Mutations in a helical minibinder against a Longitalea response regulator

The starting design was a 71-residue minibinder that lay with its third helix along a response regulator from Longitalea, whose sequence here may cover just one domain of the protein. All structures and effects on binding reported here came from a prediction model, and none from an experiment.

Target sequence: MKHIFLLADDDADDRELFCEALETVDSSITCYCADNGRTVLQMLDSKQPSEYPKLIFLDINMPVMNGWECLIQLKSHKAYRHIPVFIYTTSSHQREANIAFDLGADCFFTKPANYNELKSILQLIANNMEGDFLKAISHFDNIKSR

Starting design: MTFLEELDQELRSLLEEYGPEEAIKKMRKLKEQLEKYGRELLKAGEDREEVKKIVRKGKYKIEQIEDEASQ

Predicted complex (target, then binder):
Amino acid sequence: MKHIFLLADDDADDRELFCEALETVDSSITCYCADNGRTVLQMLDSKQPSEYPKLIFLDINMPVMNGWECLIQLKSHKAYRHIPVFIYTTSSHQREANIAFDLGADCFFTKPANYNELKSILQLIANNMEGDFLKAISHFDNIKSR
Amino acid sequence: MTFLEELDQELRSLLEEYGPEEAIKKMRKLKEQLEKYGRELLKAGEDREEVKKIVRKGKYKIEQIEDEASQ
Repeated sequence: MKHIFLLADDDADDRELFCEALETVDSSITCYCADNGRTVLQMLDSKQPSEYPKLIFLDINMPVMNGWECLIQLKSHKAYRHIPVFIYTTSSHQREANIAFDLGADCFFTKPANYNELKSILQLIANNMEGDFLKAISHFDNIKSR
Repeated sequence: MTFLEELDQELRSLLEEYGPEEAIKKMRKLKEQLEKYGRELLKAGEDREEVKKIVRKGKYKIEQIEDEASQ
């Protein structure tokens, strides 16, 4: 069975680099991309539950609908609230992580400084898709959990 | 052409000209130069978050090509 990840980030370079890293670590995972939060919601509205992403990564700063607004909408929606959401951002501030958790995010993931670190984190997520991938990645400095 | 597109082309040219082993050494030097350039931009008063983003994306691209060269 193929897993789907959904990345919402308005930076085209970051979308490309993330999807390439994911393809490298596990080519069986399909990565869908959106450049704002409204597109995330539109994509989900067009899908059956069997087509929902296993994991959503949301950048905070996006046009049209930012990551906070999108997170709120995802967690308020009965059909989507069970999809795990990682805030994926340049910020490492604990205050923003606390906001993310209060709004229902499962993880606050600071964009790593190094590409190999991104690949290592994605590899552990991919290897633990049927288990507790949050626990598997909890030791990285870039990862904050509740 | 964007910064990352130009960097990609330069890195692939290094691979073709020098082969994997020597190109990787040059890529590591470029990574150091990129970090230094970022510090210079900060001294010049550039926005801290924009500088961090540029340096991170450049390092990602260099490491991506470095990994391809290493198989």

The binder's K53, R56 and K57 faced an acidic target patch formed by D11, D13 and D14. Further along the helix, Y60 lay between the target's L17 and Y115, E63 and Q64 met that same tyrosine, and D67 reached the target's K119. From the first helix, L4 touched target D13. Each mutant was made from, and compared with, the best design so far, called the working design.

The first mutant combined L to H at position 4 with D to E at position 67. L4 had rested on target D13, and D67 had formed a salt bridge with target K119. Predicted binding was weaker, and the model could not place the mutant reliably. Either the polar ring or the longer acid may have fitted poorly, and the starting design was retained.

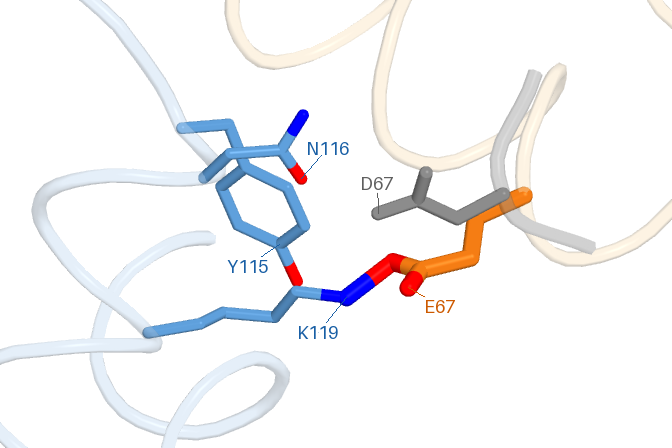
D to E at position 67 near target Y115, N116 and K119, with the old side chain gray, the new one orange and target residues blue. Throughout, dashed lines are the polar contacts of just the one model drawn; the discussion ignores those that don't recur across predictions.

Next came F to Y at position 3, a first-helix site without a steady target contact. The mutation was predicted to be harmless, though no improvement, and was not kept. Y3 also made no steady contact, so its added hydroxyl apparently had little to act on.

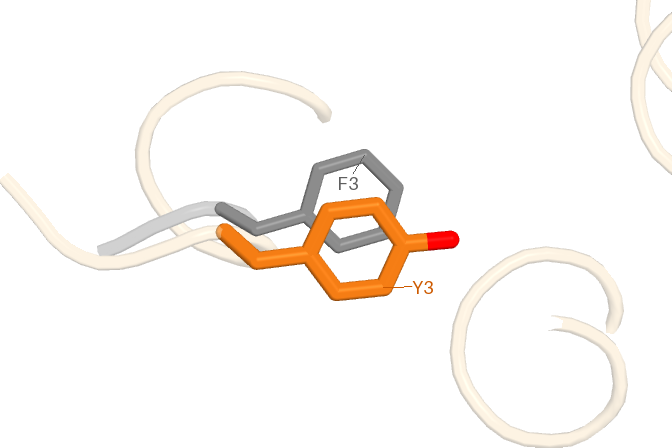
F to Y at position 3, with no target residue near enough to draw.

Y to E at position 60 replaced a ring that packed against target L17, P112, A113, N114, Y115 and L118 and hydrogen-bonded to the P112 backbone. The predicted effect was strongly negative, with no dependable binding pose. A charged carboxylate was probably a poor occupant of this largely nonpolar site.

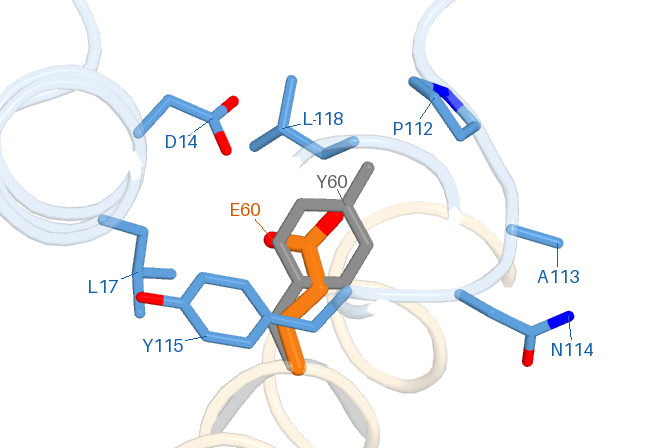
Y to E at position 60, overlaid on the earlier pose, with target L17, P112, Y115 and L118.

L to E at position 4 was paired with E to R at position 63. L4 had touched target D13, while E63 had packed on target N114 and Y115 and hydrogen-bonded to the backbone of Y115 and N116. By the model, this mutant was much less likely to bind, and its placement was uncertain. E4 may have repelled target D13, and arginine could not have accepted backbone hydrogen bonds as glutamate did.

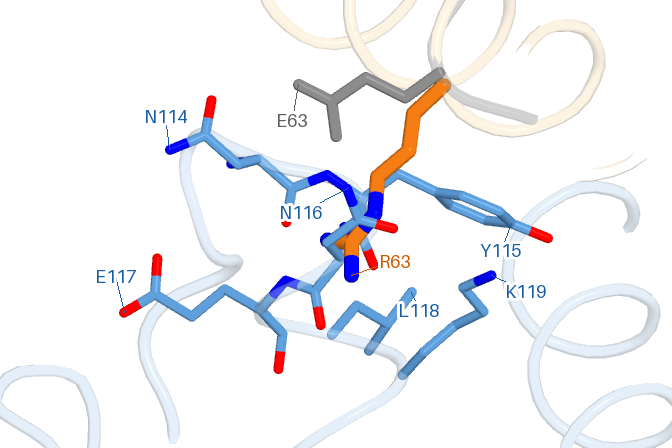
E to R at position 63, overlaid on the earlier pose, with target N114, Y115 and N116.

L to V at position 4 shortened the side chain lying on target D13. Predicted binding was much stronger, and this mutant became the working design. V4 packed on both D13 and L17 of the target. Binder T2 gained packing and a hydrogen bond with target D13, and binder K61 a salt bridge with target E20, although Y60 lost touch with target A113. The smaller nonpolar residue seems to have let the first helix settle closer.

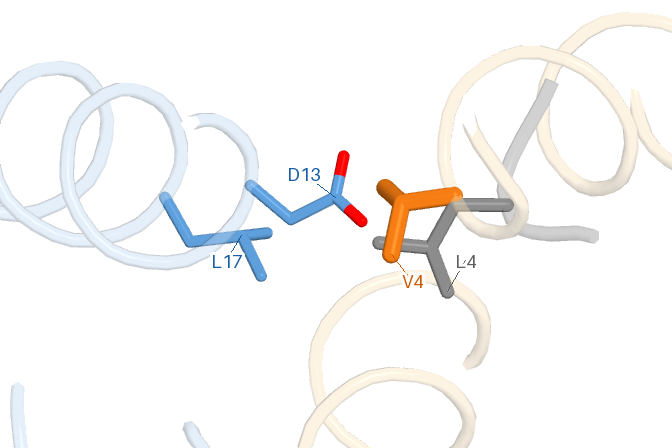
L to V at position 4, with target D13 and L17.

The next mutant carried T to Q at position 2 and K to R at position 57. T2 had hydrogen-bonded to target D13, and K57 had lain across the acidic patch, forming salt bridges with target D11 and D13. The pair was predicted to be very harmful, leaving no trustworthy pose. Charge was conserved, so side-chain length or shape at either site may have been responsible.

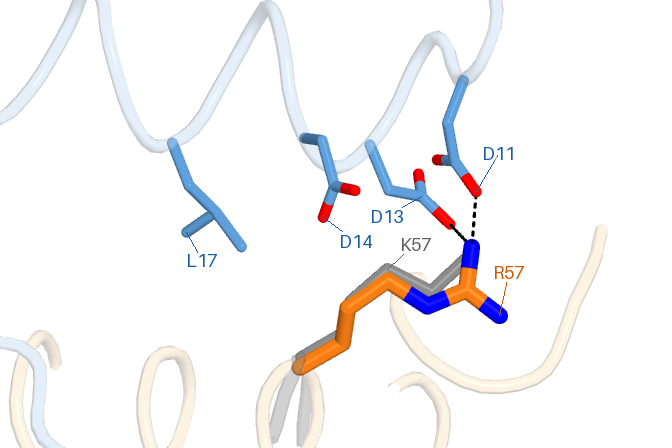
K to R at position 57, with target D11, D13, D14 and L17.

F to S at position 3 removed a ring that only grazed target D13. Predicted binding became much weaker. S3 made no steady target contact, and the binder lost both the packing of V4 on target L17 and the salt bridge from K61 to target E20. Since tyrosine had been tolerated, an aromatic ring here may help hold the first helix in position.

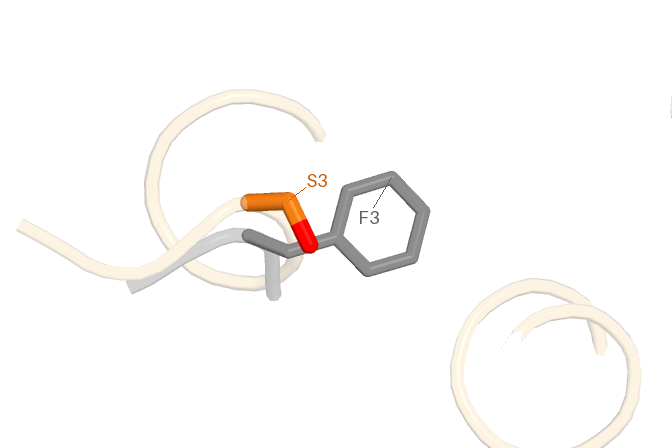
F to S at position 3, with no target residue within drawing range.

K to R at position 59 accompanied Y to I at position 60. K59 had hydrogen-bonded to target N114, and Y60 had filled the site between target L17 and Y115. The predicted effect was positive, and both mutations entered the working design. R59 hydrogen-bonded to the backbone of target A113 and packed on N114. I60 packed on target L17, A113, N114 and Y115, giving up P112 and L118. Binder V4 gained a backbone hydrogen bond to target D13, while binder D8 came near the like-charged target E16 and E20, and a few other contacts lapsed. A compact nonpolar residue at 60 may have allowed closer seating, but neither mutation was tested alone.

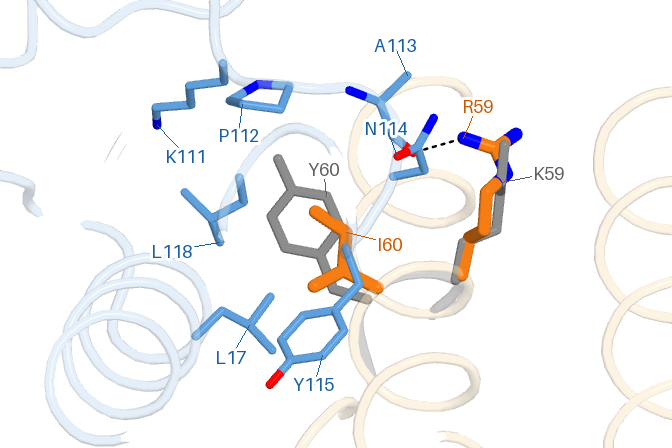
Y to I at position 60 and K to R at position 59, with target L17, A113, N114 and Y115.

E to N at position 49 was combined with Q to Y at position 64. E49 had no steady target contact, whereas Q64 hydrogen-bonded to target E20 and packed on target Y115. The model rated this mutant far less likely to bind and found no convincing pose. A rigid ring may have crowded the site at 64, though N49 could also have contributed by destabilizing the helix.

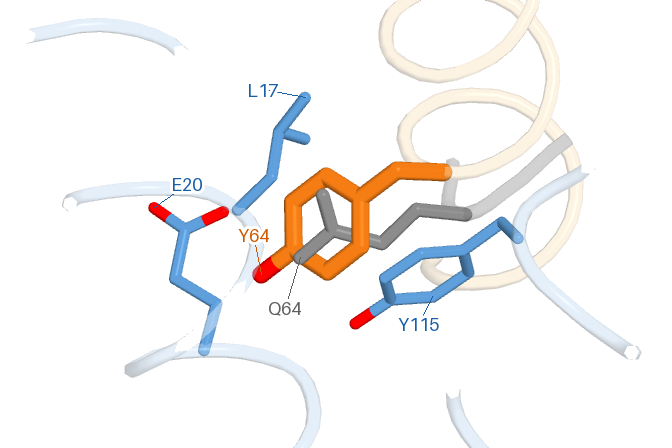
Q to Y at position 64, with target L17, E20 and Y115.

Another mutant joined R to Q at position 56 with K to E at position 61. R56 had formed a salt bridge with target D14, and K61 with target E16 and E20. Predicted binding was far weaker, and no pose was well supported. Removing one positive charge and reversing another probably left the binder mismatched to this acidic surface.

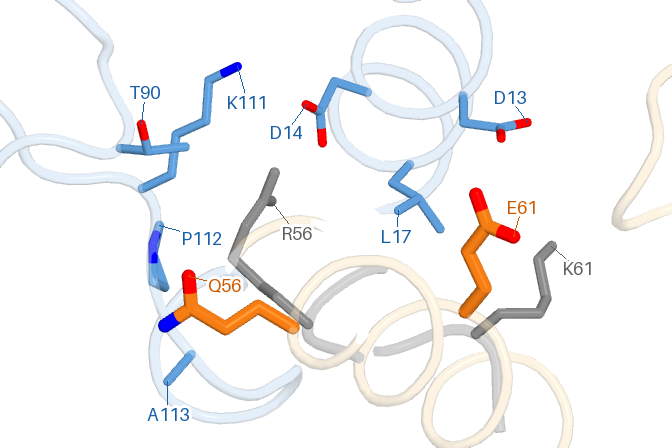
R to Q at position 56 and K to E at position 61, overlaid on the earlier pose, with target D13, D14, L17 and K111.

V to K at position 4 changed a residue that packed on target D13 and L17. This was predicted to be very harmful, and the binder could no longer be placed with confidence. Despite the acids nearby, the site appeared to suit a short nonpolar side chain better than a long charged one.

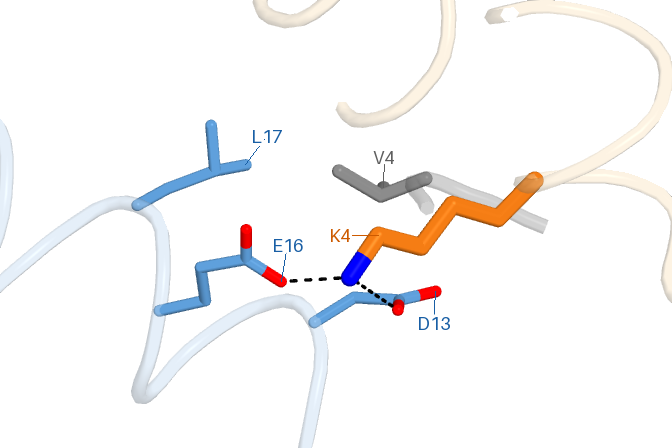
V to K at position 4, with target D13, E16 and L17.

E to K at position 49 was tested with K to R at position 57. E49 had no steady target partner, while K57 bridged target D11 and D13 and also packed on D14 and L17. The predicted effect was negative. K49 found no partner either, and R57 bridged target D11 and D14 but lost D13. That loss may explain the result, although arginine at 57 was never tested alone.

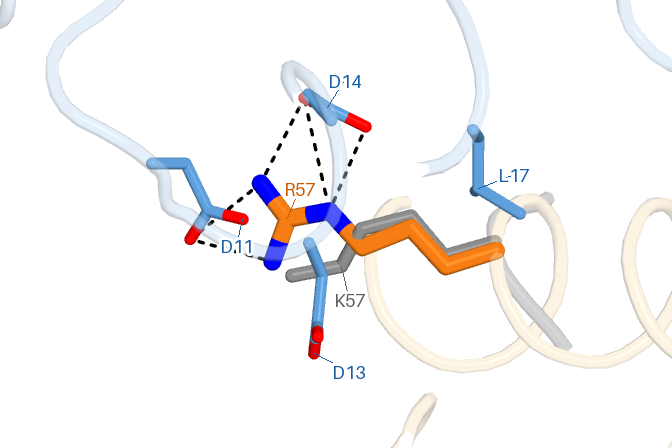
K to R at position 57 beside target D11, D13, D14 and L17.

D to H at position 8 came with K to Y at position 53. D8 had sat near the like-charged target E16 and E20, and K53 had only brushed target D11 and T90. The mutant was much less likely to bind, by the model, and its pose was unreliable. The old contacts do not readily explain so large an effect.

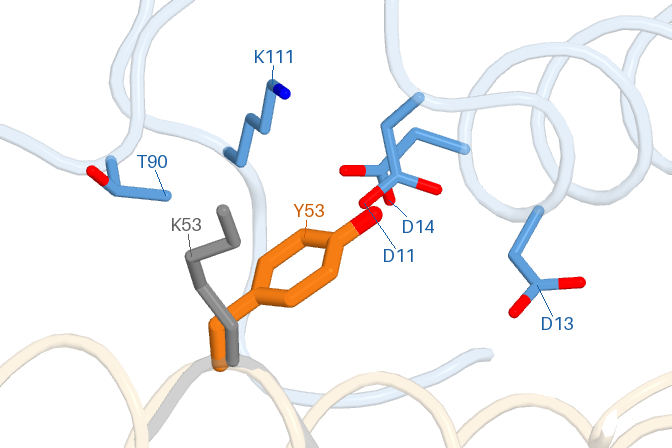
K to Y at position 53, overlaid on the earlier pose, with target D11, D13, D14 and T90.

K to E at position 57 was paired with E to D at position 63. K57 had bridged target D11 and D13, and E63 had hydrogen-bonded to the backbone of target Y115. Predicted binding fell sharply, with no credible pose. E57 would have faced a cluster of like charges, and D63 may have been too short to reach the backbone.

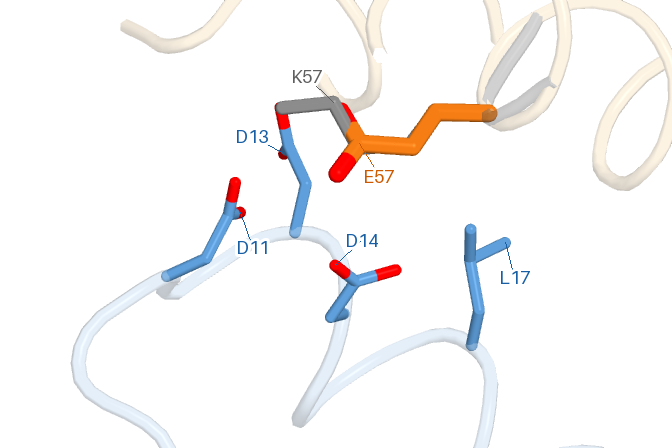
K to E at position 57, overlaid on the earlier pose, with target D11, D13, D14 and L17.

F to Y at position 3 was next combined with Q to M at position 64. F3 had grazed target D13, and Q64 had contacted target E20 and Y115. The pair was predicted to be helpful and was carried into the working design. Y3 still only grazed D13, while M64 gave up the hydrogen bond to E20 and packed on target L17, E20, A21 and Y115. Flexible, nonpolar methionine probably filled this site better. It was the likelier contributor, since Y3 alone had been neutral, albeit in an earlier design.

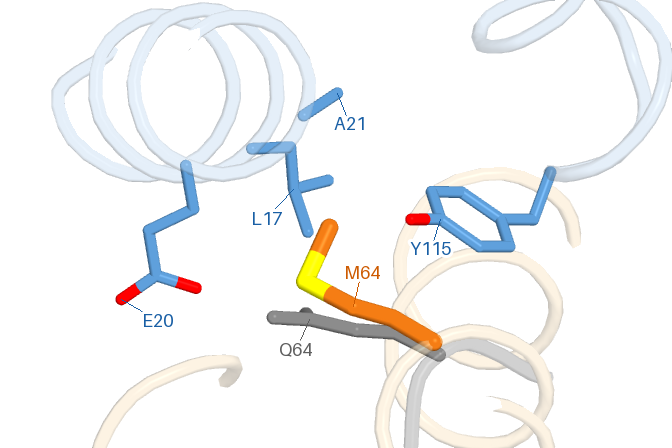
Q to M at position 64, with target L17, E20, A21 and Y115.

S to G at position 13 of the binder was made with K to R at position 61. S13 had no steady target contact, and K61 packed on target L17 and bridged target E20. Predicted binding was essentially unchanged, so the working design stood. G13 made no steady contact, R61 added a salt bridge to target E16, and binder D8 was no longer close to target E20. Either basic residue seemed adequate at 61.

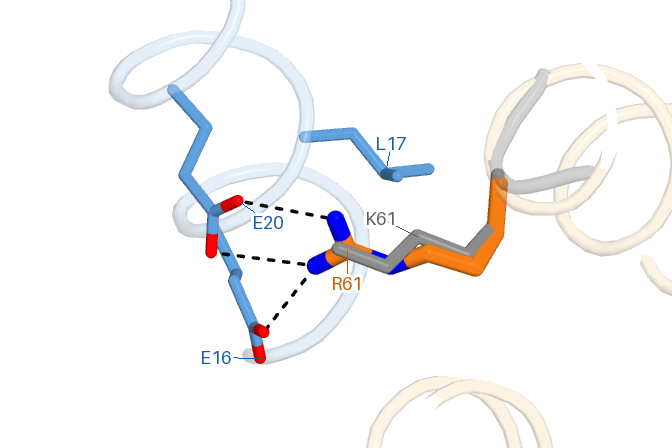
K to R at position 61, with target E16, L17 and E20.

K to R at position 61 was also combined with Q to E at position 33, in the second helix. K61 had contacted target L17 and E20, while Q33 had no steady partner. The predicted effect was neutral, and neither mutation was kept. E33 stayed off the interface, and R61 again bridged target E16 and E20, suggesting that the extra salt bridge added little.

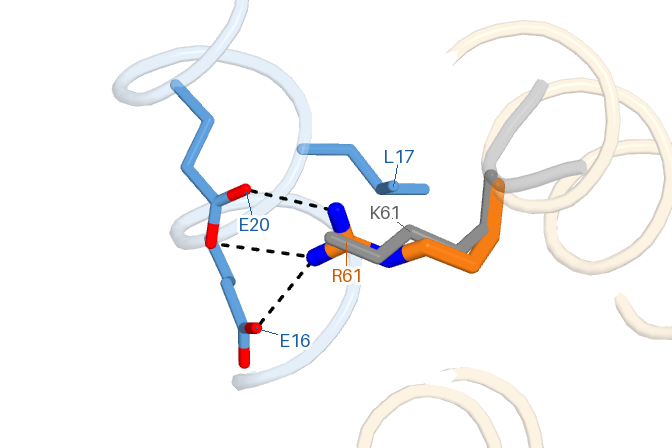
K to R at position 61 beside target E16, L17 and E20.

The best design overall differed from the start by Y3, V4, R59, I60 and M64. Its predicted binding was much stronger, and its interface was modelled with confidence.

Final design: MTYVEELDQELRSLLEEYGPEEAIKKMRKLKEQLEKYGRELLKAGEDREEVKKIVRKGRIKIEMIEDEASQ

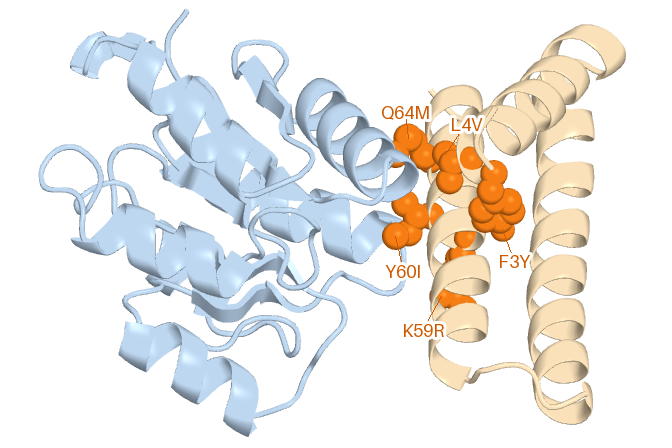
The final complex, with the target pale blue, the binder pale orange and side chains that differ from the start as orange spheres.

The predictions favored a nonpolar core of binder V4, I60 and M64 around target L17, with the latter two also covering target Y115. Around it, they favored R56 and K57 against target D11, D13 and D14, and lysine or arginine at 61 facing target E20. At the other edge, binder R59 and E63 hydrogen-bonded to the target backbone and D67 paired with target K119. Position 3 did best with an aromatic ring despite making little contact.

The clearest things to avoid, by the model, were lysine at 4, glutamate at 60 and serine at 3. Mutants with acids at 57 or 61, arginine at 57, tyrosine at 53 or 64, or replacements for T2, R56, E63 or D67 also had weaker predicted binding, but each carried a second mutation, so those cautions are less certain.